Shaping a minibinder against a GFA family protein

The binder covers a surface of loops, strands and short helical stretches on a GFA family protein from Hyphomicrobiales. This surface includes an acidic loop, several aromatic side chains and the tryptophan that ends the chain. All structures and outcomes here are computed, and none has been confirmed by measurement.

Target sequence: MALTASCHCGAIKFEIASAPSEAHTCNCSYCQRSGAVWTGVKPEDFKLLSNSAEGTYNPTGLNVHHFCAACGMQTWGDSPDWSAIYNDDGTLKPGATEGVPETRSMYFNLNLVDDFDRTCIPITAMDGRNNW

Starting binder, with 68 residues and two helices: QKVDKKSPRSKRYLKRYQRFFRRKRRIKKRIKKLEKQLKKKDSKKTRRQLKKLKKKLKQMANLKQHAD

The two are predicted to dock like this:
Amino acid sequence: MALTASCHCGAIKFEIASAPSEAHTCNCSYCQRSGAVWTGVKPEDFKLLSNSAEGTYNPTGLNVHHFCAACGMQTWGDSPDWSAIYNDDGTLKPGATEGVPETRSMYFNLNLVDDFDRTCIPITAMDGRNNW
Amino acid sequence: QKVDKKSPRSKRYLKRYQRFFRRKRRIKKRIKKLEKQLKKKDSKKTRRQLKKLKKKLKQMANLKQHAD
């Protein structure tokens, strides 16, 4: 069953086709200040229902953070899909070329989801400050 | 804001990502080397080094595309 989510003022609304199985936080500069709880989503599972006040913030040139320009909530983001190039151990995938992948990964802020029981999934605190 | 893969900012961040994955590879190689040493001769020092590196690699493996 689909999950619904919105920013505080309702200007930004979206649906997620299936419940997330994990989420994470990070102590990197941006994530710490945003307070967001992130989880990945396939583009086909993400459906934007309304977007009357969407803003964007792209401090790295490659990572796009979306937010509600009316109420300030962090909504979703998209970044290069590094897994298209690299394995988890940092080695290149067969046939992959270094560079910026053409495909994008999507993630959304779990805090915006209506009526979701977070006790059912692991939420991992990542130490981006010391390990990035 | 638009993605410009050729901007100086984007190129700097790409280099940072490349260094990050290079570091992961180096740590993985060091872990394999220490595991071999441990099989030949058990050592408290080697076990401590191995535990520390495995923890570091696990923390790096979960860093995601939104880190900045």
């Amino acid at each position: 069953m689909a999950l619904t989510a919105s920013c505080h003022c309702g200007a930004i609304k979206f649906e997620i086709a299936s419940a997330p199985s994990e989420a994470h936080t990070c102590n990197c500069s941006y994530c710490q200040r945003s307070g967001a709880v992130w989880t990945g989503v396939k583009p086909e599972d993400f459906k934007l229902l309304s977007n009357s006040a969407e803003g964007t913030y792209n401090p790295t040139g490659l990572n796009v953070h979306h937010f509600c320009a009316a109420c300030g909530m962090q909504t979703w983001g998209d970044s290069p899909d590094w897994s298209a190039i690299y394995n988890d151990d940092g080695t290149l995938k067969p046939g992959a070329t270094e560079g910026v992948p053409e495909t994008r990964s999507m993630y959304f802020n779990l805090n915006l989801v209506d009526d979701f029981d977070r006790t059912c999934i692991p939420i991992t605190a990542m130490d981006g400050r010391n390990n990035w | 804001q638009k993605v410009d893969k050729k901007s100086p900012r984007s190129k700097r961040y790409l280099k940072r990502y490349q260094r990050f994955f290079r570091r992961k590879r180096r740590i993985k190689k060091r872990i394999k080397k220490l595991e071999k040493q441990l099989k030949k001769k058990d050592s408290k020092k080697t076990r401590r080094q191995l535990k520390k590196l495995k923890k570091k690699l696990k923390q790096m493996a979960n860093l995601k595309q939104h880190a900045d």

Each step mutates the parent, the best binder so far.

With K to H at position 2 and R to T at position 9, does the binder retain, exceed or fall short of the parent's binding? It is predicted to retain it, so the parent stays. In the opening loop, H2 keeps a backbone hydrogen bond to target N58 and adds contact with V64. In the first helix, the short T9 touches only target T60, losing arginine's bonds to the N58 and P59 backbone.

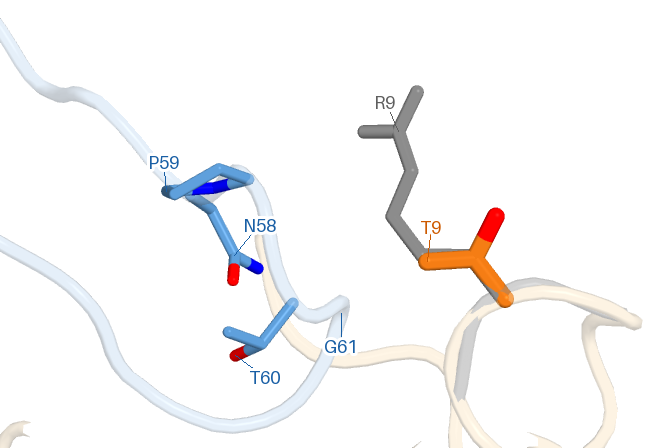
R to T at position 9 beside target N58 to G61, with the old side chain gray, the new one orange and target residues blue. Dashes in these pictures mark polar contacts in a single prediction; the text goes by what most predictions agree on, which may be fewer bonds.

Do R to G at position 23 and D to V at position 68 disrupt association with the target? No, predicted association is unaffected. Binder R23, in the first helix, has only glancing contacts to lose. At the binder's tail, valine trades aspartate's hydrogen bond to target H65 for a backbone bond to S29 and contact with Y30 and P59.

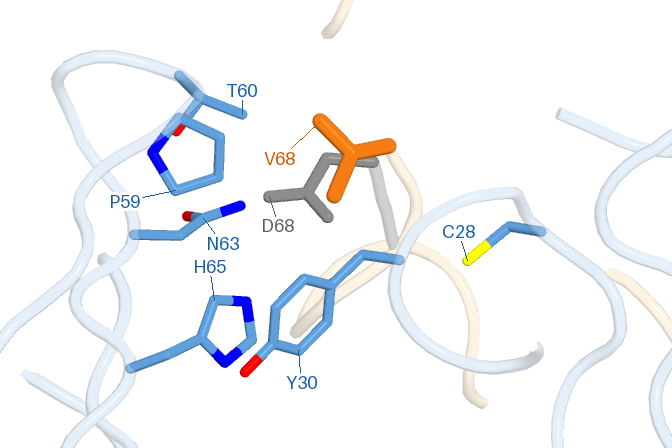
D to V at position 68, with target Y30, P59, T60 and H65.

What do Q to M at position 59 and D to V at position 68 do to the interaction? Nothing notable is predicted. Binder V68 makes the same trade again. In the second helix, Q59 rests against target N131, whereas methionine only brushes that area.

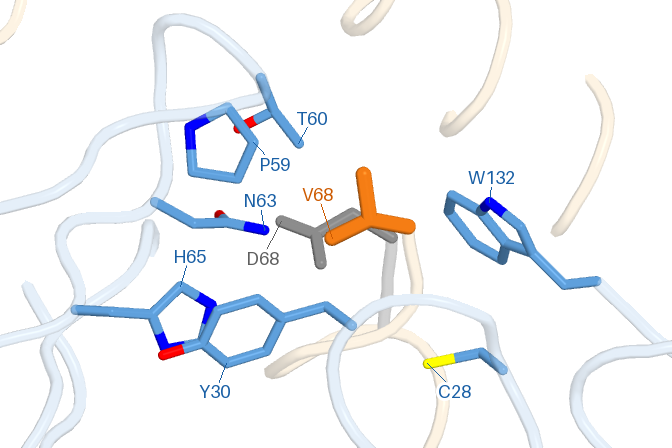
D to V at position 68, with target Y30, P59, H65 and W132.

Is a variant with R to K at position 9 and Y to H at position 13 worth pursuing? Not for binding, which is predicted to be unchanged. Lysine stays against target T60 and G61 without arginine's hydrogen bonds. One helical turn along, histidine preserves tyrosine's contacts with target T60, L62 and W132.

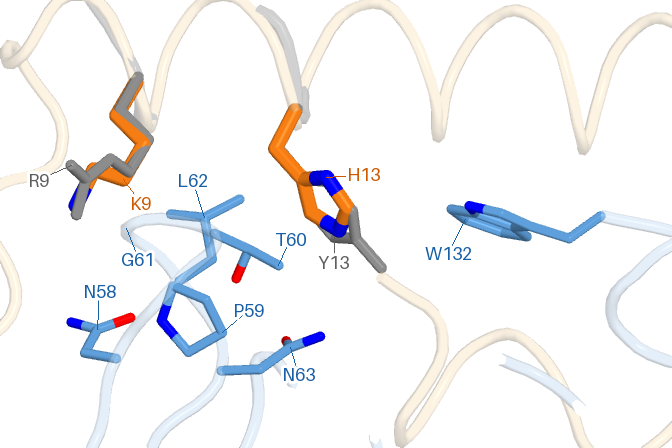
R to K at position 9 and Y to H at position 13, with target T60, G61, L62 and W132.

Does Q to N at position 65 make this a weaker binder? Not weaker, just equivalent in the prediction. This tail residue exchanges its backbone bonds to target N63 and S79 for a side-chain bond to S79 and a backbone bond to Y107, apparently an even trade.

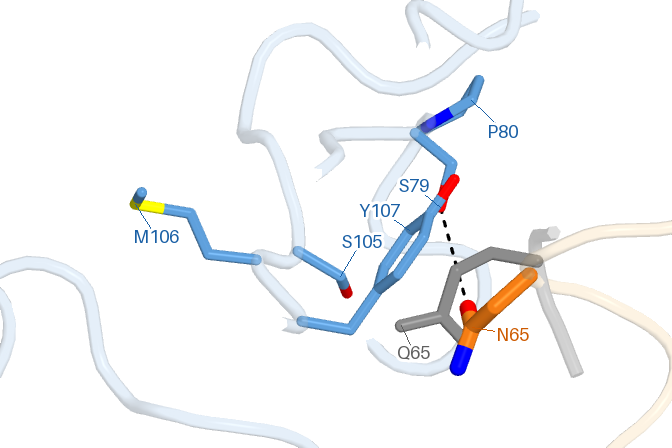
Q to N at position 65, with target S79 and Y107.

With Y to A at position 13, does binding match, exceed or fall short of the parent's? It is predicted to match it. Alanine still touches target T60 and L62 but no longer reaches W132, suggesting that the ring is dispensable here.

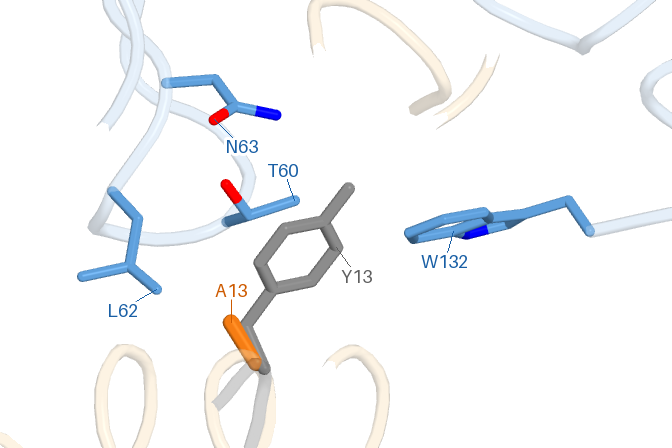
Y to A at position 13, with target T60, L62 and W132.

Do R to K at position 23 and L to V at position 63 disrupt association? No, modelled association is unaffected. Binder position 23 remains at the fringe. Near the end of the second helix, valine keeps a nonpolar contact with target W132 and meets G128 instead of N131.

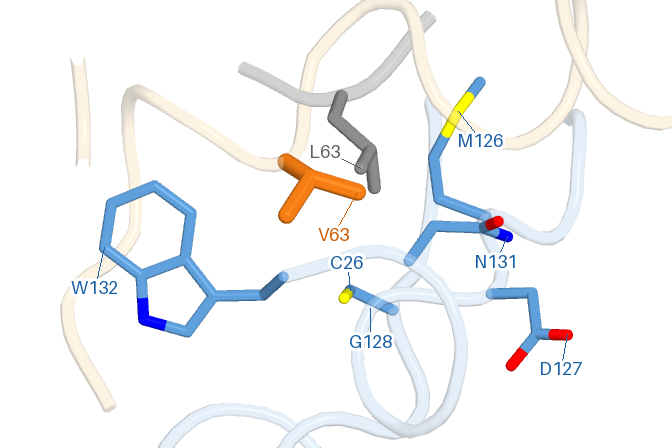
L to V at position 63, with target G128, N131 and W132.

What do K to T at position 2 and R to M at position 16 do to the interaction? It is expected to hold. Binder position 2 bonds to target N58 through its backbone, which threonine also supplies. In the first helix, methionine lies against target W132 as arginine does, so the charge seems unnecessary.

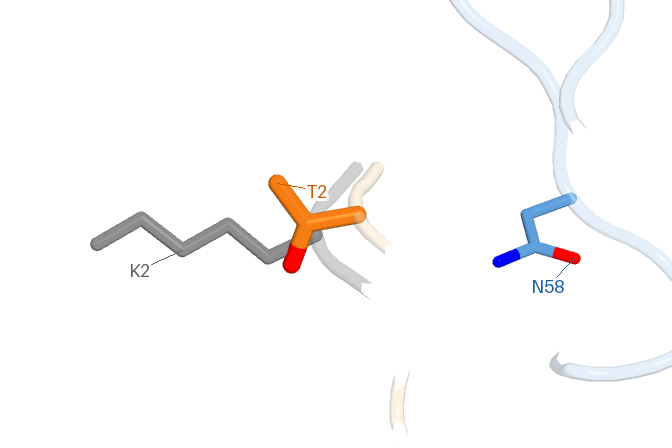
K to T at position 2, with target N58.

Is R to W at position 9 worth pursuing? No, it is predicted to bind worse. Arginine lies along the target loop from N58 to G61 and bonds to its backbone, while tryptophan only grazes P59 and T60. Binder Q1 also loses its hold on target T56 to N58. Threonine gives up the same hydrogen bonds without an evident penalty, though alongside another mutation, so the bulky ring may be the problem.

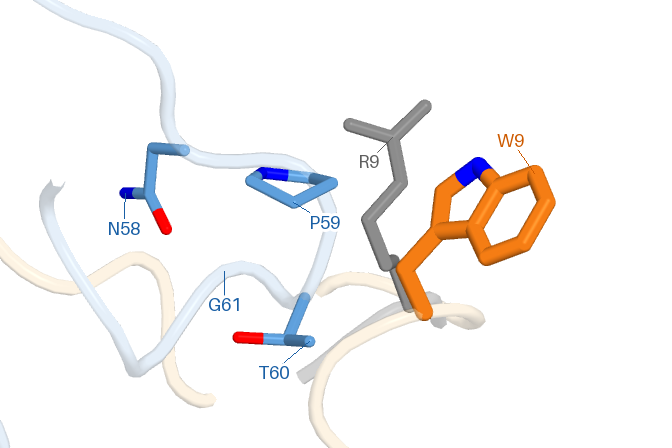
R to W at position 9, with target N58 to G61.

Does Q to T at position 1 make this a weaker binder? No, the two are predicted to be equivalent. The binder's first residue gives up its hydrogen bonds to target T56 and N58 and touches V64 instead, so those bonds appear to matter little. The parent is still the starting design.

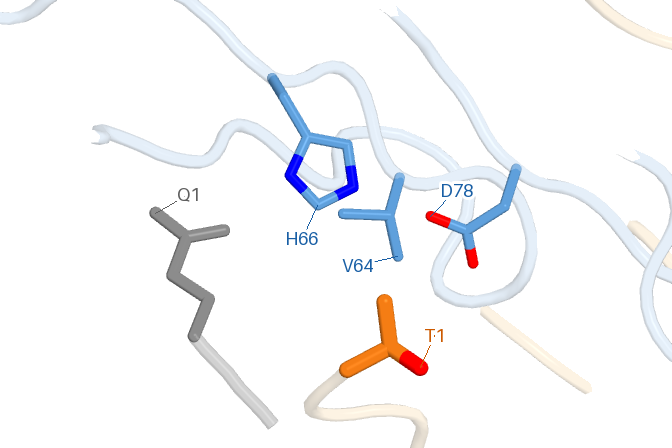
Q to T at position 1, with the old binder laid onto the new pose near target V64, H66 and D78.

With K to M at position 24, does the binder retain, exceed or fall short of the parent's binding? It is predicted to exceed it, and this variant becomes the parent. From the first helix, lysine bonds to the backbone of target D88, whereas methionine lies along D88, D89 and G90. The second helix also engages: binder A61 meets target D88, and binder K64 touches target S83 and forms a salt bridge with D88. Removing a positive charge beside an acidic loop may seem unpromising, but methionine plausibly fits the loop's surface while another lysine pairs with its charge.

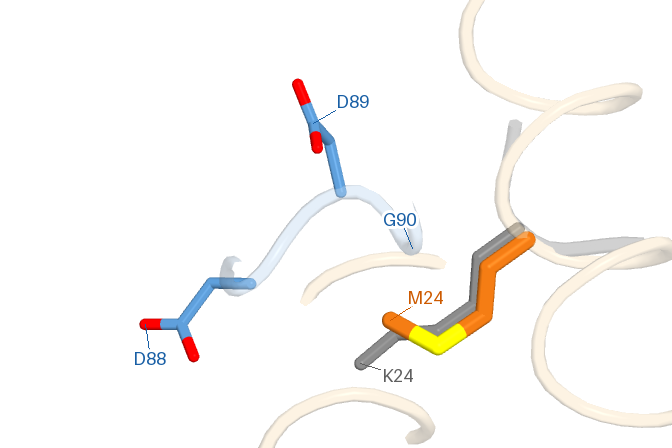
K to M at position 24, with target D88, D89 and G90.

Does L to M at position 57 disrupt association? No, predicted association is unaffected. Leucine in the second helix rests on target D89, while methionine only skims D88 and D89, suggesting that this contact contributes little.

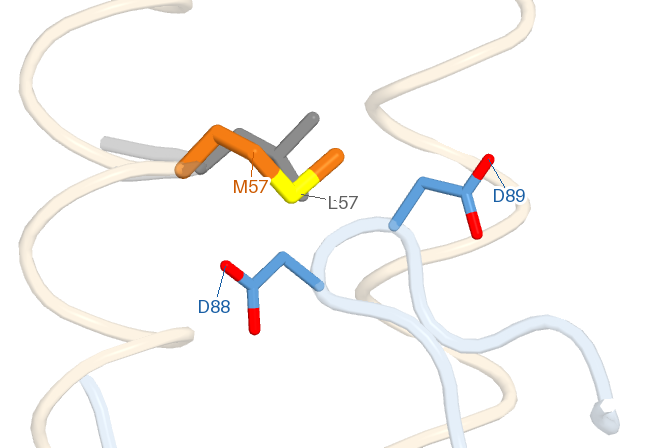
L to M at position 57, with target D88 and D89.

What does R to K at position 9 do to the interaction? Nothing notable, by the prediction. Lysine follows the same target loop, bonding to the backbone of N58 rather than P59. Either flexible, positive side chain seems to suit these backbone carbonyls.

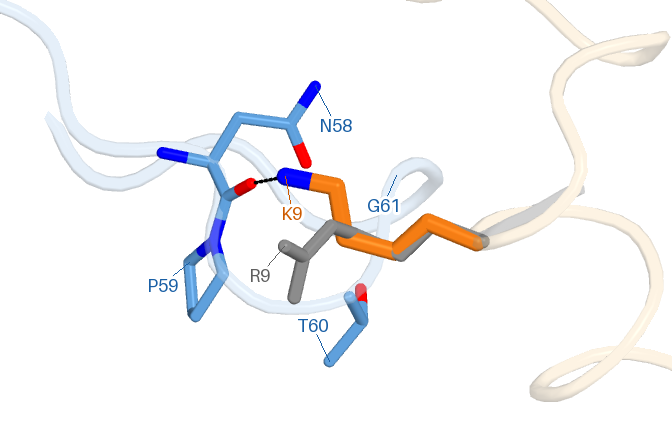
R to K at position 9, with target N58 to G61.

Is L to Y at position 63 worth pursuing? Not for binding, which is computed to be unchanged. Leucine touches target M126, G128 and N131, while tyrosine touches C26, G128 and W132. Taken with the earlier valine, this suggests room for a range of sizes.

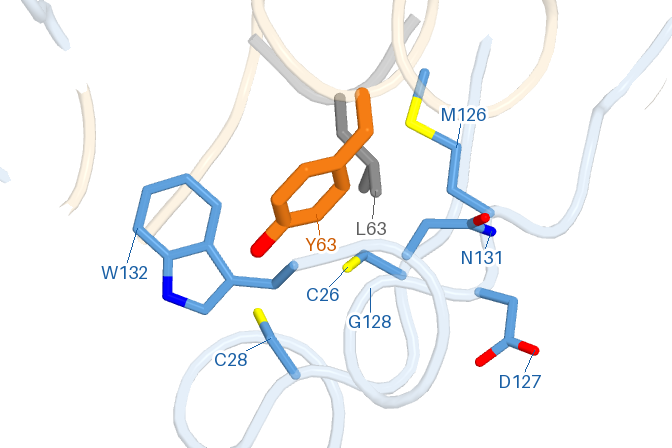
L to Y at position 63, with target C26, M126, G128, N131 and W132.

Do R to I at position 16 and F to Q at position 20 make this a weaker binder? Not weaker, just equivalent in the model. Both original residues lean on target W132 from the first helix. Isoleucine makes no lasting contact, but glutamine stays against the ring, so position 20 apparently need not be aromatic.

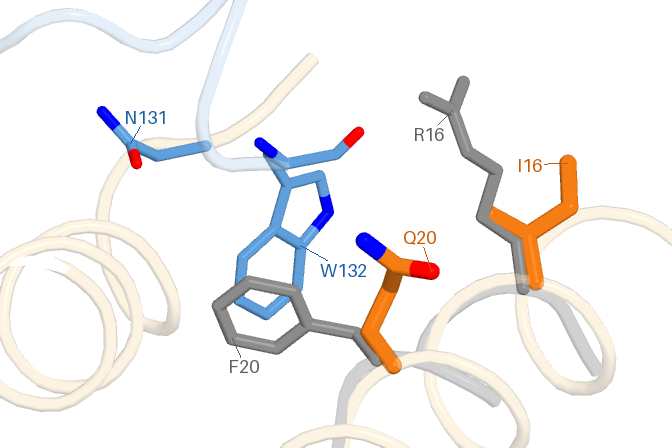
R to I at position 16 and F to Q at position 20, with target N131 and W132.

With F to K at position 20 and Q to M at position 59, does binding match, exceed or fall short of the parent's? It is expected to match it. Lysine maintains contact with target W132, probably through its hydrocarbon stem. Methionine touches target N131 but loses glutamine's hydrogen bond to it.

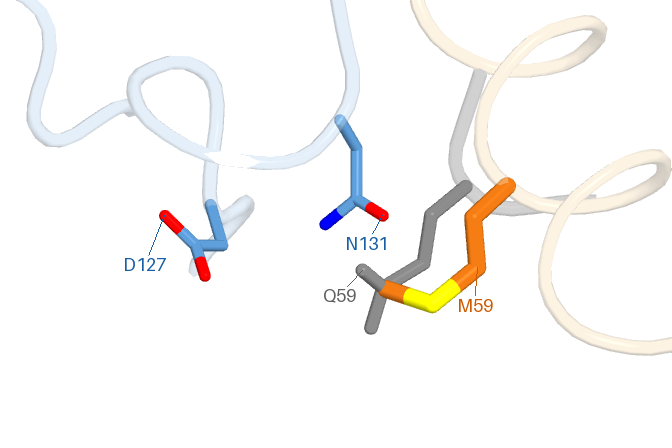
Q to M at position 59, with target D127 and N131.

Do F to M at position 21 and D to H at position 68 disrupt association? No, association is predicted to be promoted, and both mutations join M24 in the new parent. In the first helix, M21 keeps contact with target Y86 and G90 but loses W82. At the tail, aspartate touches target T60 and bonds to H65, whereas histidine nestles against C31, H65 and Y107. A ring may suit this partly aromatic patch better than a carboxylate, but neither mutation is tested alone, so the credit belongs to the pair.

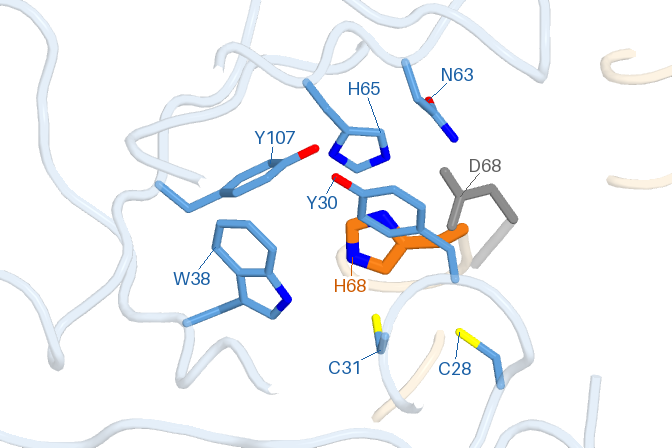
D to H at position 68, with target C31, H65 and Y107.

What do Q to F at position 1 and H to Q at position 68 do to the interaction? It is predicted to hold, and the parent stays. Phenylalanine leaves target T56 to N58 for D78. Glutamine loses target C31 and Y107 but touches C28 and bonds to H65, which suggests that histidine is not the only workable ending.

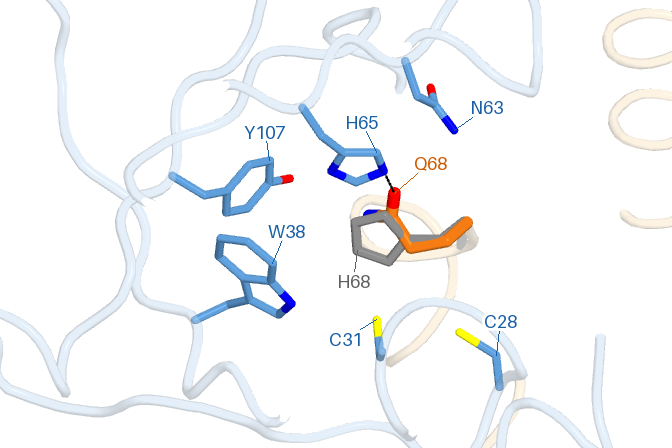
H to Q at position 68, with target C28, C31, H65 and Y107.

The best design overall carries F to M at position 21, K to M at position 24 and D to H at position 68. It is predicted to bind far better than the start, and its interface is modelled with confidence.

Final sequence: QKVDKKSPRSKRYLKRYQRFMRRMRRIKKRIKKLEKQLKKKDSKKTRRQLKKLKKKLKQMANLKQHAH

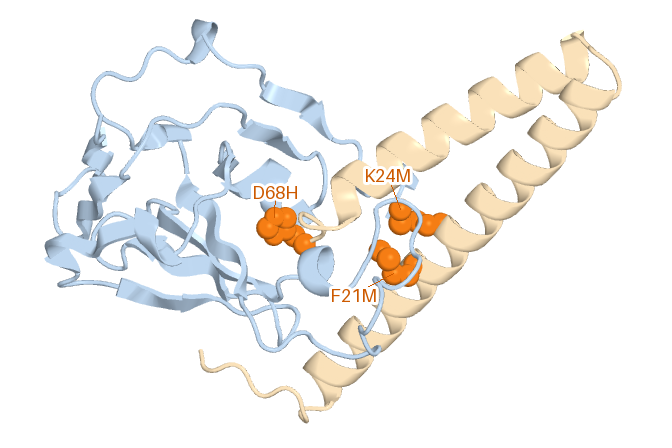
The final complex, with the target pale blue, the binder pale orange and the changed side chains M21, M24 and H68 as orange spheres.

The predictions favor a binder that covers the target loop from Y86 to G90. The clearest preference is for flexible, nonpolar methionine over lysine at binder position 24, with binder K64 placed to pair with target D88. M21 and H68 are favored together, although glutamine also appears to serve at position 68.

Binder L14 and Y17 supply hydrophobic contact with target W82, but their alternatives are untested. Around target W132, binder positions 13, 16, 20 and 63 tolerate varied side chains without a predicted gain, as do positions 1 and 2 at the chain's start. At binder position 9, arginine or lysine can follow the target loop and bond to its backbone, threonine appears tolerated, and bulky tryptophan is the side chain to avoid.